# Designing a nanobody against an Arabidopsis RNA cyclase-like protein

The target is the probable RNA 3'-terminal phosphate cyclase-like protein of Arabidopsis thaliana.

Target sequence: MVMMKKMKGSQSFRQRLLLSTLSSTPISIDEIRADETIPGLRPHEVNLLRLLEIVTDDAVVDINETGTRLKYKPGTIVGGKNLVHSCSLSRSIGYYLEPLLLLGLFGKKPLSIRLKGITNDPRDASVDTFRSTTLNIIKRFGVPAEDLELKIEARGVAPNGGGEVLLTVPNIKTLSAVHWVEEGMVKKIRGTTFSTRVTSDFEHSMRFAARGIFNNLLPDVHIFQDHRAGAQAGKSPGYGISLAAETTTGCFISADTTVSCERPDETGELDVEKKERSPAEDTGVEVASWLLQEIEKGGVVDSTHQGLLFLLCALSEQDVSKVRVGTLSPYAVETLRNIKEFLGVKFAIKPDPLTGTVILKCTGSGLINLSRKLS

Starting nanobody, numbered sequentially rather than by an antibody scheme: EVQLVESGGGLVQPGRSLTLSCAASGFTFSSYAYGWYRQAPGKQRELVAAISGGSTIYADSVKGRFTISRDNAKNSIYLQMNSLRPEDTALYYCARGRKYFVTYFDYWGQGTQVTVSS

In silico complex, binder last:
């Protein structure tokens, strides 16, 4: 009889599958939205299970008729080349990138996979944030920089997507522990605006508004346009902005958002009194302000990357990692609980009253990729 | 009322040391970044050192010789200046700005004169 870790509810579904697979721990999840009008797993959750079947061997997935119960026996992480996965449109590609980045590191072979779907959506980190910030966090743990890459082949926004990215992840033996407590000071801000099936004037408006805020803070600010046309523009109109601050010690703090336009600007010939502020200008101000709020919280990562940071620390070699973060998000606290549940790793959490930040320390689980193919 | 009061300036011989202090009051000390700036006669005001949380930066001309520090219990910022040179002669200002930024500051002290000469 295989002993399964028994769990309930829909919470942490992505992390539970990730940690189950990395730790080779079979899980049984009951009562998945059992009391809701539409019970059971959502399309993006089922799609994640299909993705796991693509990148692992011998995974066993058993879902009951209503989707309210899942039994999952993880397979061996293989990776491989020329893989293709069509992501559900109920969430963005970013929903799937987060677990894939960690799973790919511990595969038998390097991972090269094309992901099709929505590249930019406010519910998940954008592909721009993954490229500008998320990959840099991972590289800090000893991952070869030249082999960890995300290429944006086409952009897609809700509802119809049509975007495509190519993710390349090296397979490694171990992750290194880190001593990462110095935030530094912001030295530059970089960003990307994009537009698909709408006027590129939305990008100009977002850039202008964001620069207006940052010009009062530092001189080194560059926001690039990425207007997409034709096949690279996906199937739905939209626009968005992604911003990242780089510090003097090599930290990256990011914020982004996306606006899905069901209709292009219907009032393209607005009279004079309506030109003071546009939705695109508001979007630029909002994301710039959000970036500043994340910076003010302190820490070596923004609040949305705290979970990833703690996962990397817990998976690393059996040595002490020490990291500084701002106020812990609810998601980060949940991540710490899941780490303890699956990996047995406990974090010491100490407020730093001098800075208003928090220091976290752990000894990594020492995950070793024993299946790594000899080269 | 927001106040930044510098002290510790004076006349000193080349090669010697001096410690500047800046006492802050009227606001939550830990919520801001702090910097030391200097302005020599006929020159533009320039950043010497800055601190936010546990992070510090230094101008190239003072790196290795000057150390910025803070004491949250005393709401104070310090500049330890070692191996002083005549080129360090200037009016030194304490400033407060947005946490993690060093380019623009919203409050300035009155300044304290440092003169390095034989």
């Amino acid at each position: 009889m295989v002993m399964m870790k028994k769990m309930k509810g829909s919470q942490s579904f992505r992390q539970r599958l990730l940690l189950s697979t990395l730790s080779s721990t079979p899980i049984s999840i009951d009562e998945i939205r059992a009391d809701e009008t539409i019970p059971g797993l959502r399309p993006h959750e089922v799609n994640l299970l299909r993705l796991l079947e693509i990148v692992t061997d011998d995974a066993v997935v058993d879902i009951n008729e209503t989707g309210t119960r899942l039994k999952y026996k993880p397979g061996t992480i293989v990776g491989g080349k020329n893989l293709v996965h069509s992501c559900s449109l109920s969430r963005s590609i970013g929903y799937y990138l987060e677990p894939l980045l960690l799973l790919g590191l511990f595969g038998k072979k390097p991972l090269s996979i094309r992901l099709k779907g929505i590249t930019n959506d406010p519910r998940d980190a954008s592909v721009d944030t993954f490229r500008s910030t998320t990959l840099n966090i991972i590289k800090r743990f000893g991952v070869p920089a030249e082999d960890l890459e995300l290429k944006i082949e086409a952009r897609g926004v809700a509802p119809n997507g049509g975007g495509e990215v190519l993710l390349t992840v090296p397979n490694i033996k171990t992750l290194s522990a880190v001593h990462w407590v110095e935030e530094g000071m912001v030295k530059k801000i970089r960003g990307t605006t994009f537009s698909t099936r709408v006027t590129s004037d939305f990008e100009h408006s977002m850039r202008f508004a964001a620069r207006g805020i940052f010009n009062n803070l530092l001189p080194d600010v560059h926001i690039f346009q990425d207007h997409r046309a034709g096949a690279q523009a996906g199937k739905s109109p939209g626009y968005g902005i992604s911003l990242a601050a780089e510090t003097t010690t090599g930290c990256f703090i990011s914020a982004d958002t996306t606006v899905s336009c069901e209709r292009p600007d219907e009032t393209g010939e607005l009279d004079v009194e309506k030109k003071e502020r546009s939705p695109a200008e508001d979007t630029g101000v909002e994301v710039a302000s959000w970036l500043l709020q994340e910076i003010e919280k302190g820490g070596v990562v923004d609040s949305t990357h705290q979970g990833l940071l703690f996962l990397l620390c817990a998976l690393s070699e059996q040595d002490v990692s020490k990291v500084r973060v701002g106020t812990l998000s609810p998601y980060a606290v949940e991540t710490l609980r899941n780490i303890k549940e699956f990996l047995g790793v406990k974090f010491a959490i100490k407020p730093d009253p001098l800075t208003g930040t928090v220091i976290l320390k752990c000894t990594g689980s020492g995950l070793i990729n024993l299946s790594r193919k000899l080269s | 009322e927001v106040q930044l009061v510098e002290s510790g300036g004076g006349l000193v011989q080349p090669g010697r040391s001096l410690t500047l202090s800046c006492a802050a009051s009227g606001f939550t000390f830990s919520s801001y970044a702090y910097g030391w700036y200097r302005q020599a006669p006929g020159k533009q005001r320039e950043l010497v050192a800055a601190i936010s949380g546990g992070s510090t930066i230094y101008a190239d001309s003072v790196k290795g010789r000057f150390t910025i520090s803070r004491d949250n219990a005393k709401n104070s910022i310090y500049l330890q200046m070692n191996s002083l040179r005549p080129e360090d002669t200037a009016l030194y200002y304490c400033a407060r700005g947005r946490k993690y930024f060093v380019t623009y500051f919203d409050y300035w002290g009155q300044g304290t004169q440092v003169t390095v000469s034989s």

Every structure and binding outcome here comes from computation, not measurement.

## Mutant 1

What happens when the nanobody takes Gly54→Lys in CDR2 and Thr103→Glu in CDR3?

Predicted affinity falls. Lys54 reaches the target's Glu182, whereas glycine only grazed Thr355. Thr103 lay against the target's Leu218 and Pro219, but Glu103 keeps only the proline, and binder Arg98 loses target Leu217. A long, charged side chain may suit this nonpolar patch poorly, though either change could be responsible. The starting design remains the reference, the best so far and the basis for the next mutant.

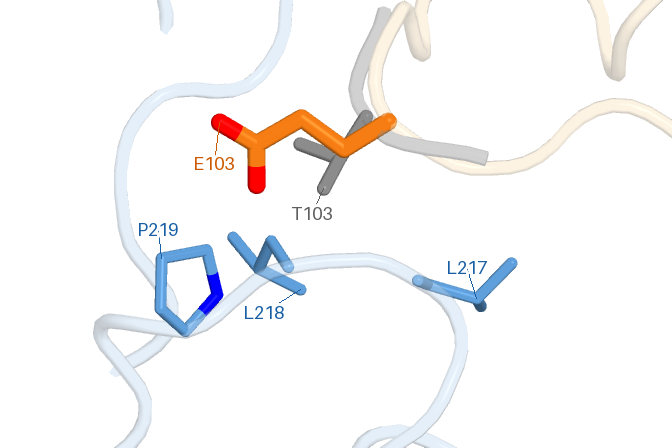
Thr103→Glu, with the old side chain gray, the new one orange, and target Leu217, Leu218 and Pro219 blue. Dashes in these pictures mark polar contacts in a single prediction; the discussion ignores those that don't recur across predictions.

## Mutant 2

How does CDR3 respond to Gly97→Asp with Thr103→Arg?

The pair is predicted to weaken binding and is dropped. Position 97 has no lasting contact with the target in either form. Arg103, like glutamate, touches the target's Pro219 but gives up Leu218. Opposite charges lose the same contact, which suggests that length matters more than sign here, although Asp97 could also disturb the loop.

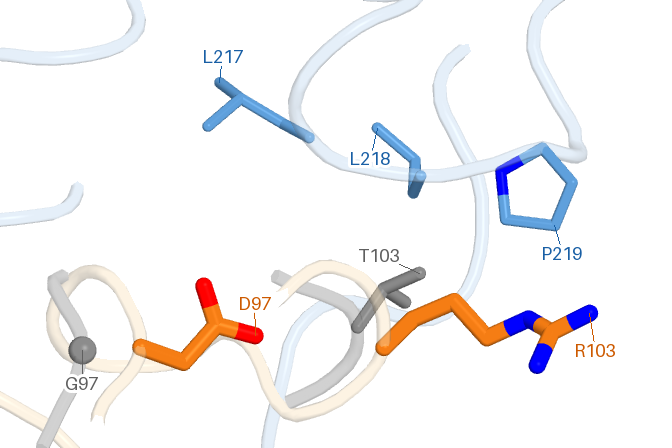
Thr103→Arg and Gly97→Asp, with target Leu217, Leu218 and Pro219.

## Mutant 3

What follows from Tyr100→Met and Phe101→Tyr in the middle of CDR3?

Predicted affinity falls sharply, so the reference stands. Tyr100 hydrogen-bonded to the target's Glu183, paired backbones with Val186, and rested against Ile295, Glu296 and Gly298. Phe101 sat among the target's Val186, Leu217, Leu292 and Ile295.

The mutant cannot be placed reliably, so its contacts are unknown. Methionine lacks tyrosine's ring and hydroxyl, while Tyr101 would bring a polar group into a hydrophobic site. Either could account for the loss.

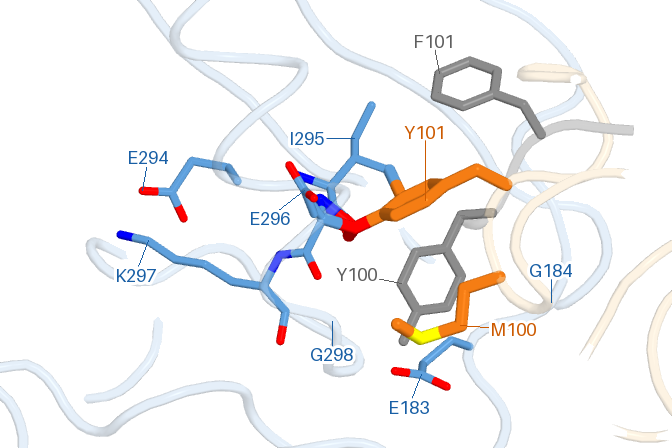
Tyr100→Met and Phe101→Tyr, with target residues including Glu183, Ile295, Glu296 and Gly298.

## Mutant 4

What is the effect of Ala33→Val in CDR1, Ile57→Leu in CDR2 and Tyr107→Ser in CDR3?

The set is predicted to be harmless but brings no gain, and it is not kept. Val33 picks up the target's Met185 while position 57 lets go of it, so one hydrophobic contact may simply replace another. Neither residue at 107 engages the target steadily.

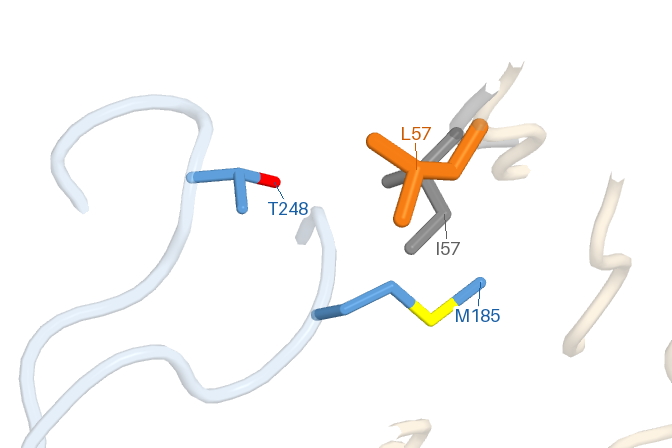
Ile57→Leu, with target Met185 and Thr248.

## Mutant 5

How does Ile57→Leu fare alongside Gly35→Ala in CDR1?

This combination is predicted to strengthen binding and becomes the reference. Leu57 lies against the target's Met185, as isoleucine did, and position 35 has no stable contact before or after. The contacts do not explain the gain, and neither change can be credited alone.

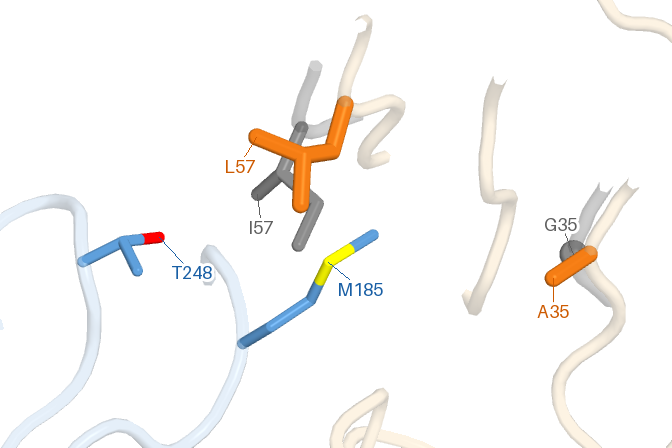
Ile57→Leu and Gly35→Ala, with target Met185 and Thr248.

## Mutant 6

What comes of Ala35→Gly together with Ser55→Thr in CDR2?

The changes are predicted to be harmful and are discarded. Thr55 preserves serine's hydrogen bond to the target's Gly184 backbone and its packing against Gly184 and Met185. Position 35 stays out of the interface.

Elsewhere, binder Ser52 and Asn72 gain target Met185 and Leu354 respectively, while binder Phe101 and Tyr104 lose target Leu218 and Pro219. The lost aromatic packing may outweigh the gains.

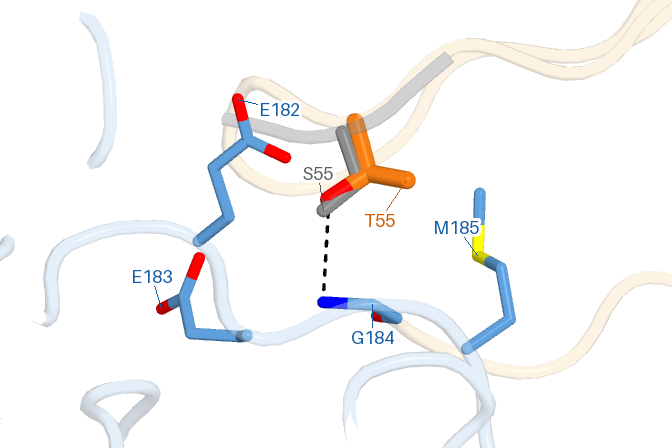
Ser55→Thr, with target Glu182, Glu183, Gly184 and Met185.

## Mutant 7

What if Ala35→Gly is paired with Gly54→Asp?

Predicted affinity falls, leaving the reference unchanged. Gly54 only brushed the target's Glu183 and Thr355. Asp54 forms a salt bridge with the target's Arg324 but also approaches its negatively charged Asp352. Binder Thr103 trades packing on target Leu218 for a hydrogen bond to the Leu217 backbone. Repulsion and lost packing may outweigh the salt bridge, though Gly35, still without a target partner, could contribute indirectly.

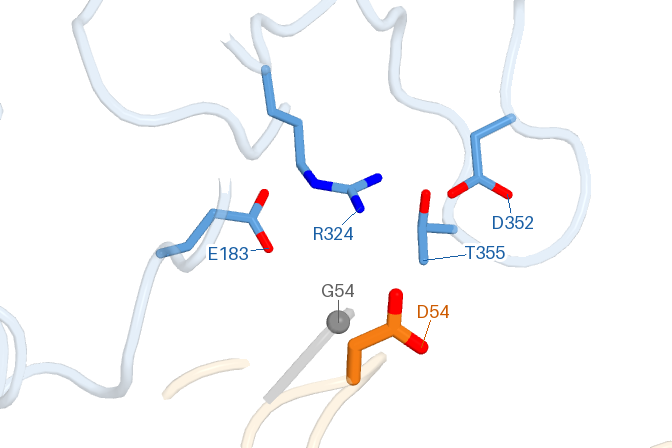
Gly54→Asp, with target Glu183, Arg324, Asp352 and Thr355.

## Mutant 8

How do Leu57→Met and Thr103→Asp affect the design?

Predicted affinity rises, and both changes enter the reference. Met57 maintains the contact with the target's Met185. Asp103, like threonine, touches both Leu218 and Pro219 on the target, which the longer glutamate and arginine did not. This fits a preference for a short side chain at 103, although the gain could equally come from flexible methionine fitting better at 57.

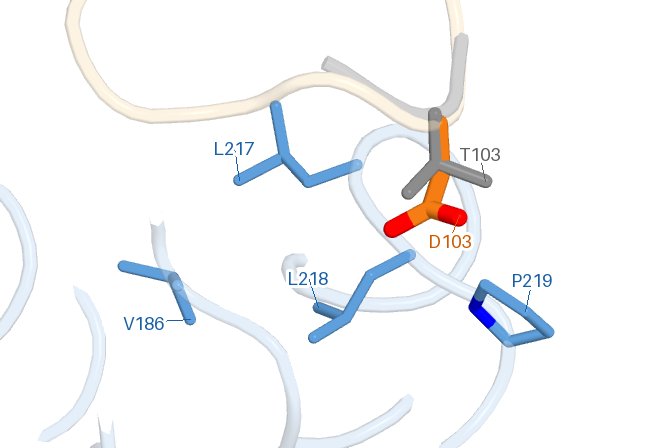
Thr103→Asp, with target Val186, Leu217, Leu218 and Pro219.

## Mutant 9

What do Arg96→Lys, Phe105→Met and Tyr107→Val do near the ends of CDR3?

Together they are predicted to be slightly helpful, and they are carried forward. None of these positions holds a steady contact with the target, before or after. However, binder Gly54 and Ser55 gain hydrogen bonds to target Glu183, while binder Ala50 loses target Met185. The changes may act indirectly, adjusting how the loops meet the target.

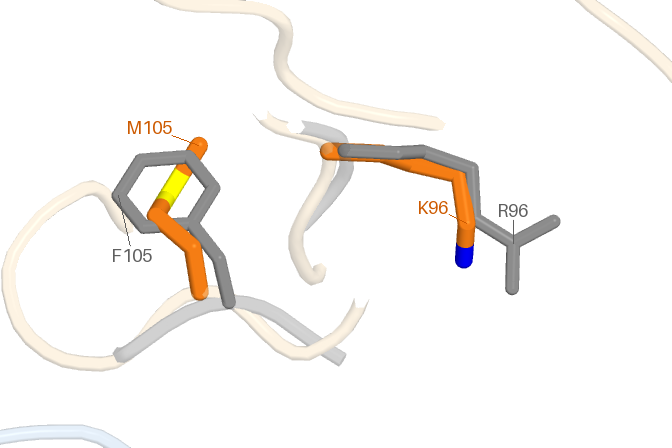
Arg96→Lys and Phe105→Met, with no target residue near enough to show.

## Mutant 10

What does Ala35→Gly do on its own?

Predicted affinity holds roughly steady, and the reference keeps alanine. Neither residue engages the target, and the methyl group appears dispensable in this background. That hints that the CDR2 changes were the liabilities in mutants 6 and 7, though those were built on an earlier reference.

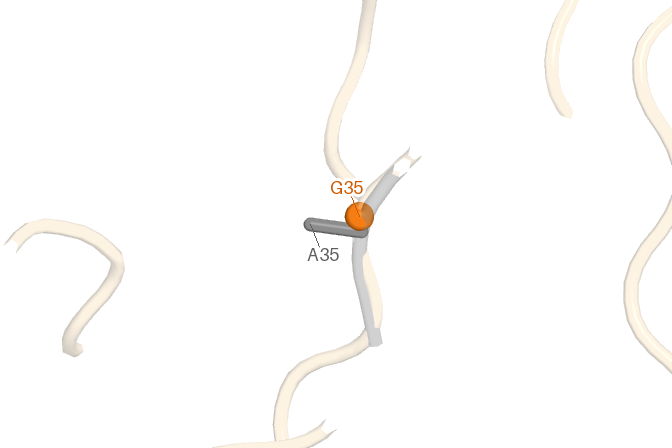
Ala35→Gly, with no target residue within drawing range.

## Mutant 11

How does the single change Tyr34→Leu in CDR1 turn out?

It is predicted to leave binding about the same and is not adopted. Neither side chain has a lasting target contact, and a smaller hydrophobic residue apparently can stand in for the aromatic ring.

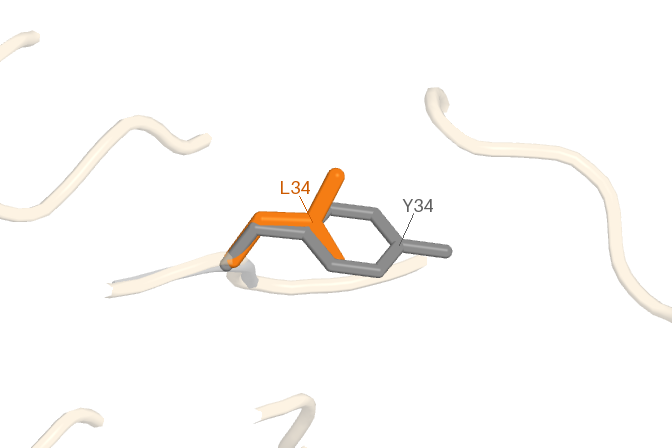
Tyr34→Leu, with no target residue close enough to appear.

## Mutant 12

What results from Gly54→Lys in CDR2 with Lys99→Tyr in CDR3?

The pair is predicted to weaken binding greatly and is rejected. In the reference, the Gly54 backbone hydrogen-bonds to target Glu183, and Lys99 bonds to the backbones of target Glu296 and Thr355. The mutant yields no trustworthy bound structure to compare.

Lys54 also appeared in the milder setback of mutant 1, which casts suspicion on the bulky ring at 99. The backgrounds differ, however, and neither change is tested alone.

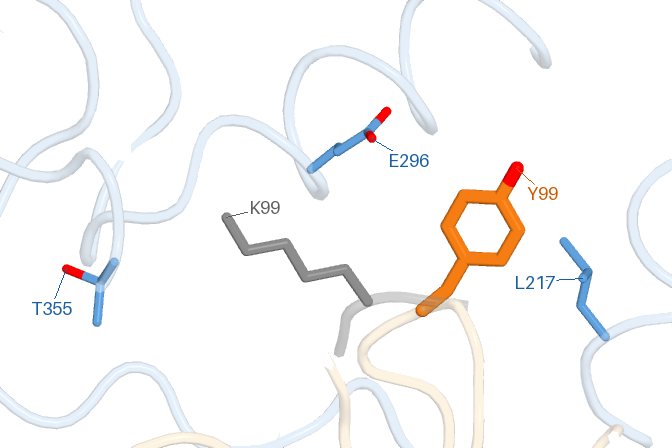
Lys99→Tyr, with target Leu217, Glu296 and Thr355.

## Mutant 13

What happens when Tyr34→Leu and Ala35→Gly are made together?

Predicted affinity rises slightly, making this the reference. Both positions still lack steady target contacts, so the interface offers no direct explanation. Each change was neutral alone, which suggests that these neighbours influence one another, perhaps through the nanobody's internal packing.

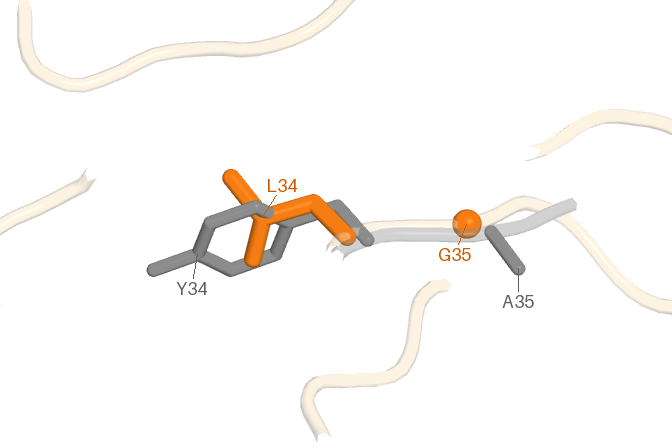
Tyr34→Leu and Ala35→Gly, with no target residue near enough to draw.

## Mutant 14

How does the design respond to Leu34→Met?

This change is predicted to be harmful, so leucine stays. Neither residue makes a stable contact with the target, yet the loss belongs to this position alone. Leucine's branched shape may support the binding loops better than methionine's more flexible chain.

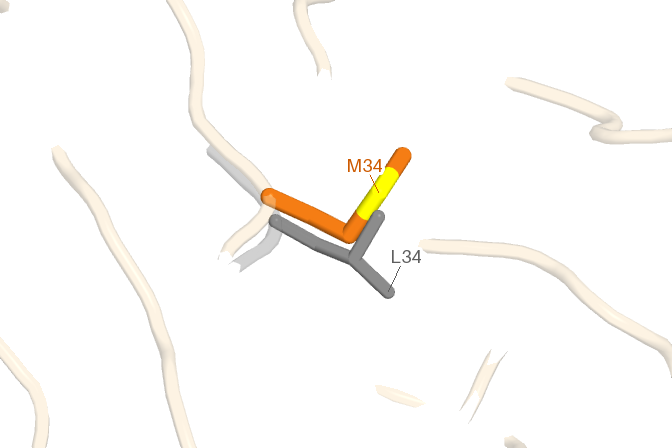
Leu34→Met, with no target residue in drawing range.

## Mutant 15

What is the combined effect of Leu34→Met, Met57→Ile and Lys96→Arg?

Binding is predicted to weaken, and none of the changes is kept. Met57 touched the target's Met185 and Thr248, whereas Ile57 reaches only Met185. Positions 34 and 96 remain outside the interface, but binder Gly54 loses its hydrogen bond to target Glu183, and binder Lys99 loses its hold on target Glu296. These losses may matter, though Met34 was already unfavorable by itself.

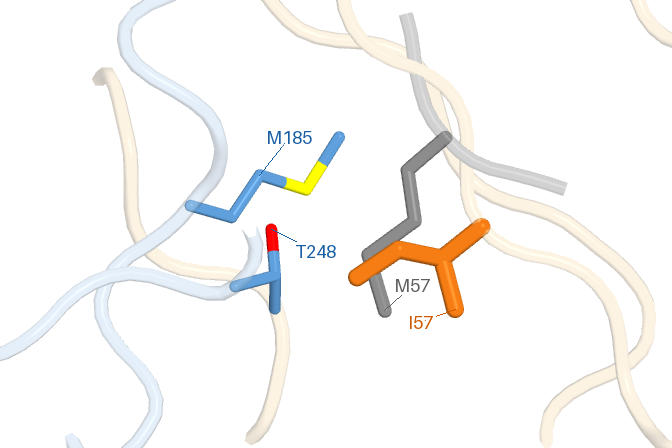
Met57→Ile, with target Met185 and Thr248.

## Mutant 16

Where does Ser30→Met in CDR1 leave the design?

Predicted affinity is essentially unchanged, and serine is retained. Met30 settles against the target's Leu354, which serine only skimmed. Meanwhile, binder Lys99 loses its packing on target Glu296 and its hydrogen bonds to the Glu296 and Thr355 backbones. The new hydrophobic contact may offset those losses.

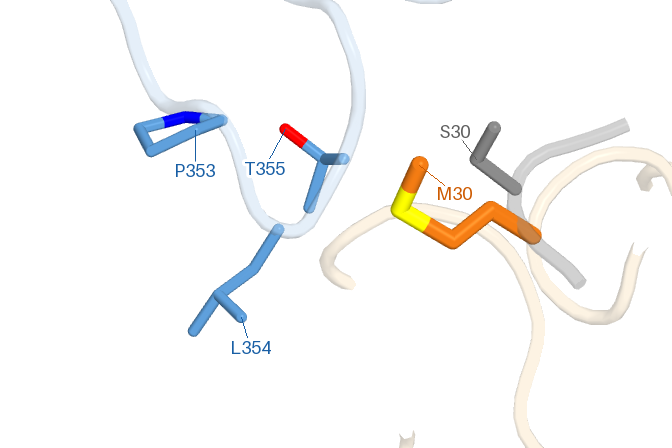
Ser30→Met, with target Pro353, Leu354 and Thr355.

## Mutant 17

What do Leu34→Met and Lys96→Arg do with Met57 left in place?

They are predicted to weaken binding, and the reference stands. Neither position contacts the target steadily, but the bond from binder Gly54 to target Glu183 disappears again. It appeared when Lys96 arrived and is lost in both mutants that restore arginine, suggesting an indirect link. Met34 could still explain the outcome alone.

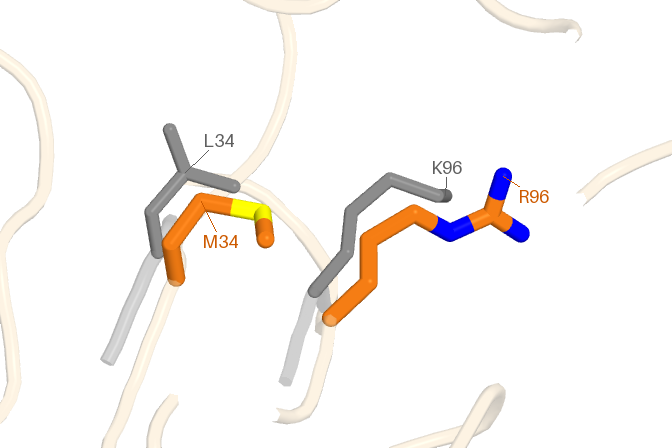
Leu34→Met and Lys96→Arg, with no target residue close enough to show.

## The resulting design

Mutant 13 is the best overall and is predicted to bind far more strongly than the starting nanobody. It carries Tyr34→Leu, Ile57→Met, Arg96→Lys, Thr103→Asp, Phe105→Met and Tyr107→Val, and its interface is modelled with confidence.

Final sequence: EVQLVESGGGLVQPGRSLTLSCAASGFTFSSYALGWYRQAPGKQRELVAAISGGSTMYADSVKGRFTISRDNAKNSIYLQMNSLRPEDTALYYCAKGRKYFVDYMDVWGQGTQVTVSS

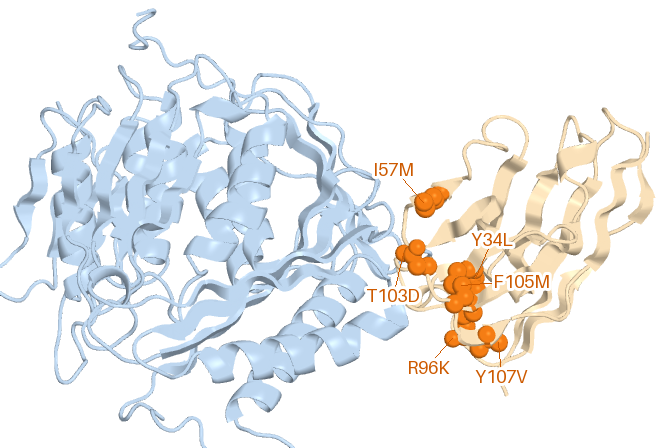
The whole final complex, with the target pale blue, the binder pale orange, and side chains that differ from the start as orange spheres.

## What this target wants from a binder

The predictions favor an aromatic core in CDR3. Tyr100 hydrogen-bonds to the target's Glu183 and Val186 backbone, Phe101 lies among its Val186, Leu217, Leu218, Leu292 and Ile295, and Tyr104 covers its Asn216 to Pro219. Beside them, a short side chain at 103 keeps contact with target Leu218 and Pro219. Binder Arg98 forms a salt bridge with target Glu296, and binder Lys99 bonds to nearby target backbone.

In CDR2, they favor small residues, Gly54 and Ser55, against the target's Glu183 and Gly184. Position 57 suits a hydrophobic side chain, with methionine spanning target Met185 and Thr248. Away from the interface, they favor Leu34 with Gly35 and, as a group, Lys96, Met105 and Val107, each by a slight margin.

The predictions argue against Met34 and, strongly, against Met100 with Tyr101 or Lys54 with Tyr99. Long charged residues at 103, either charge at 54 and threonine at 55 also look unfavorable, though each is seen only alongside another change.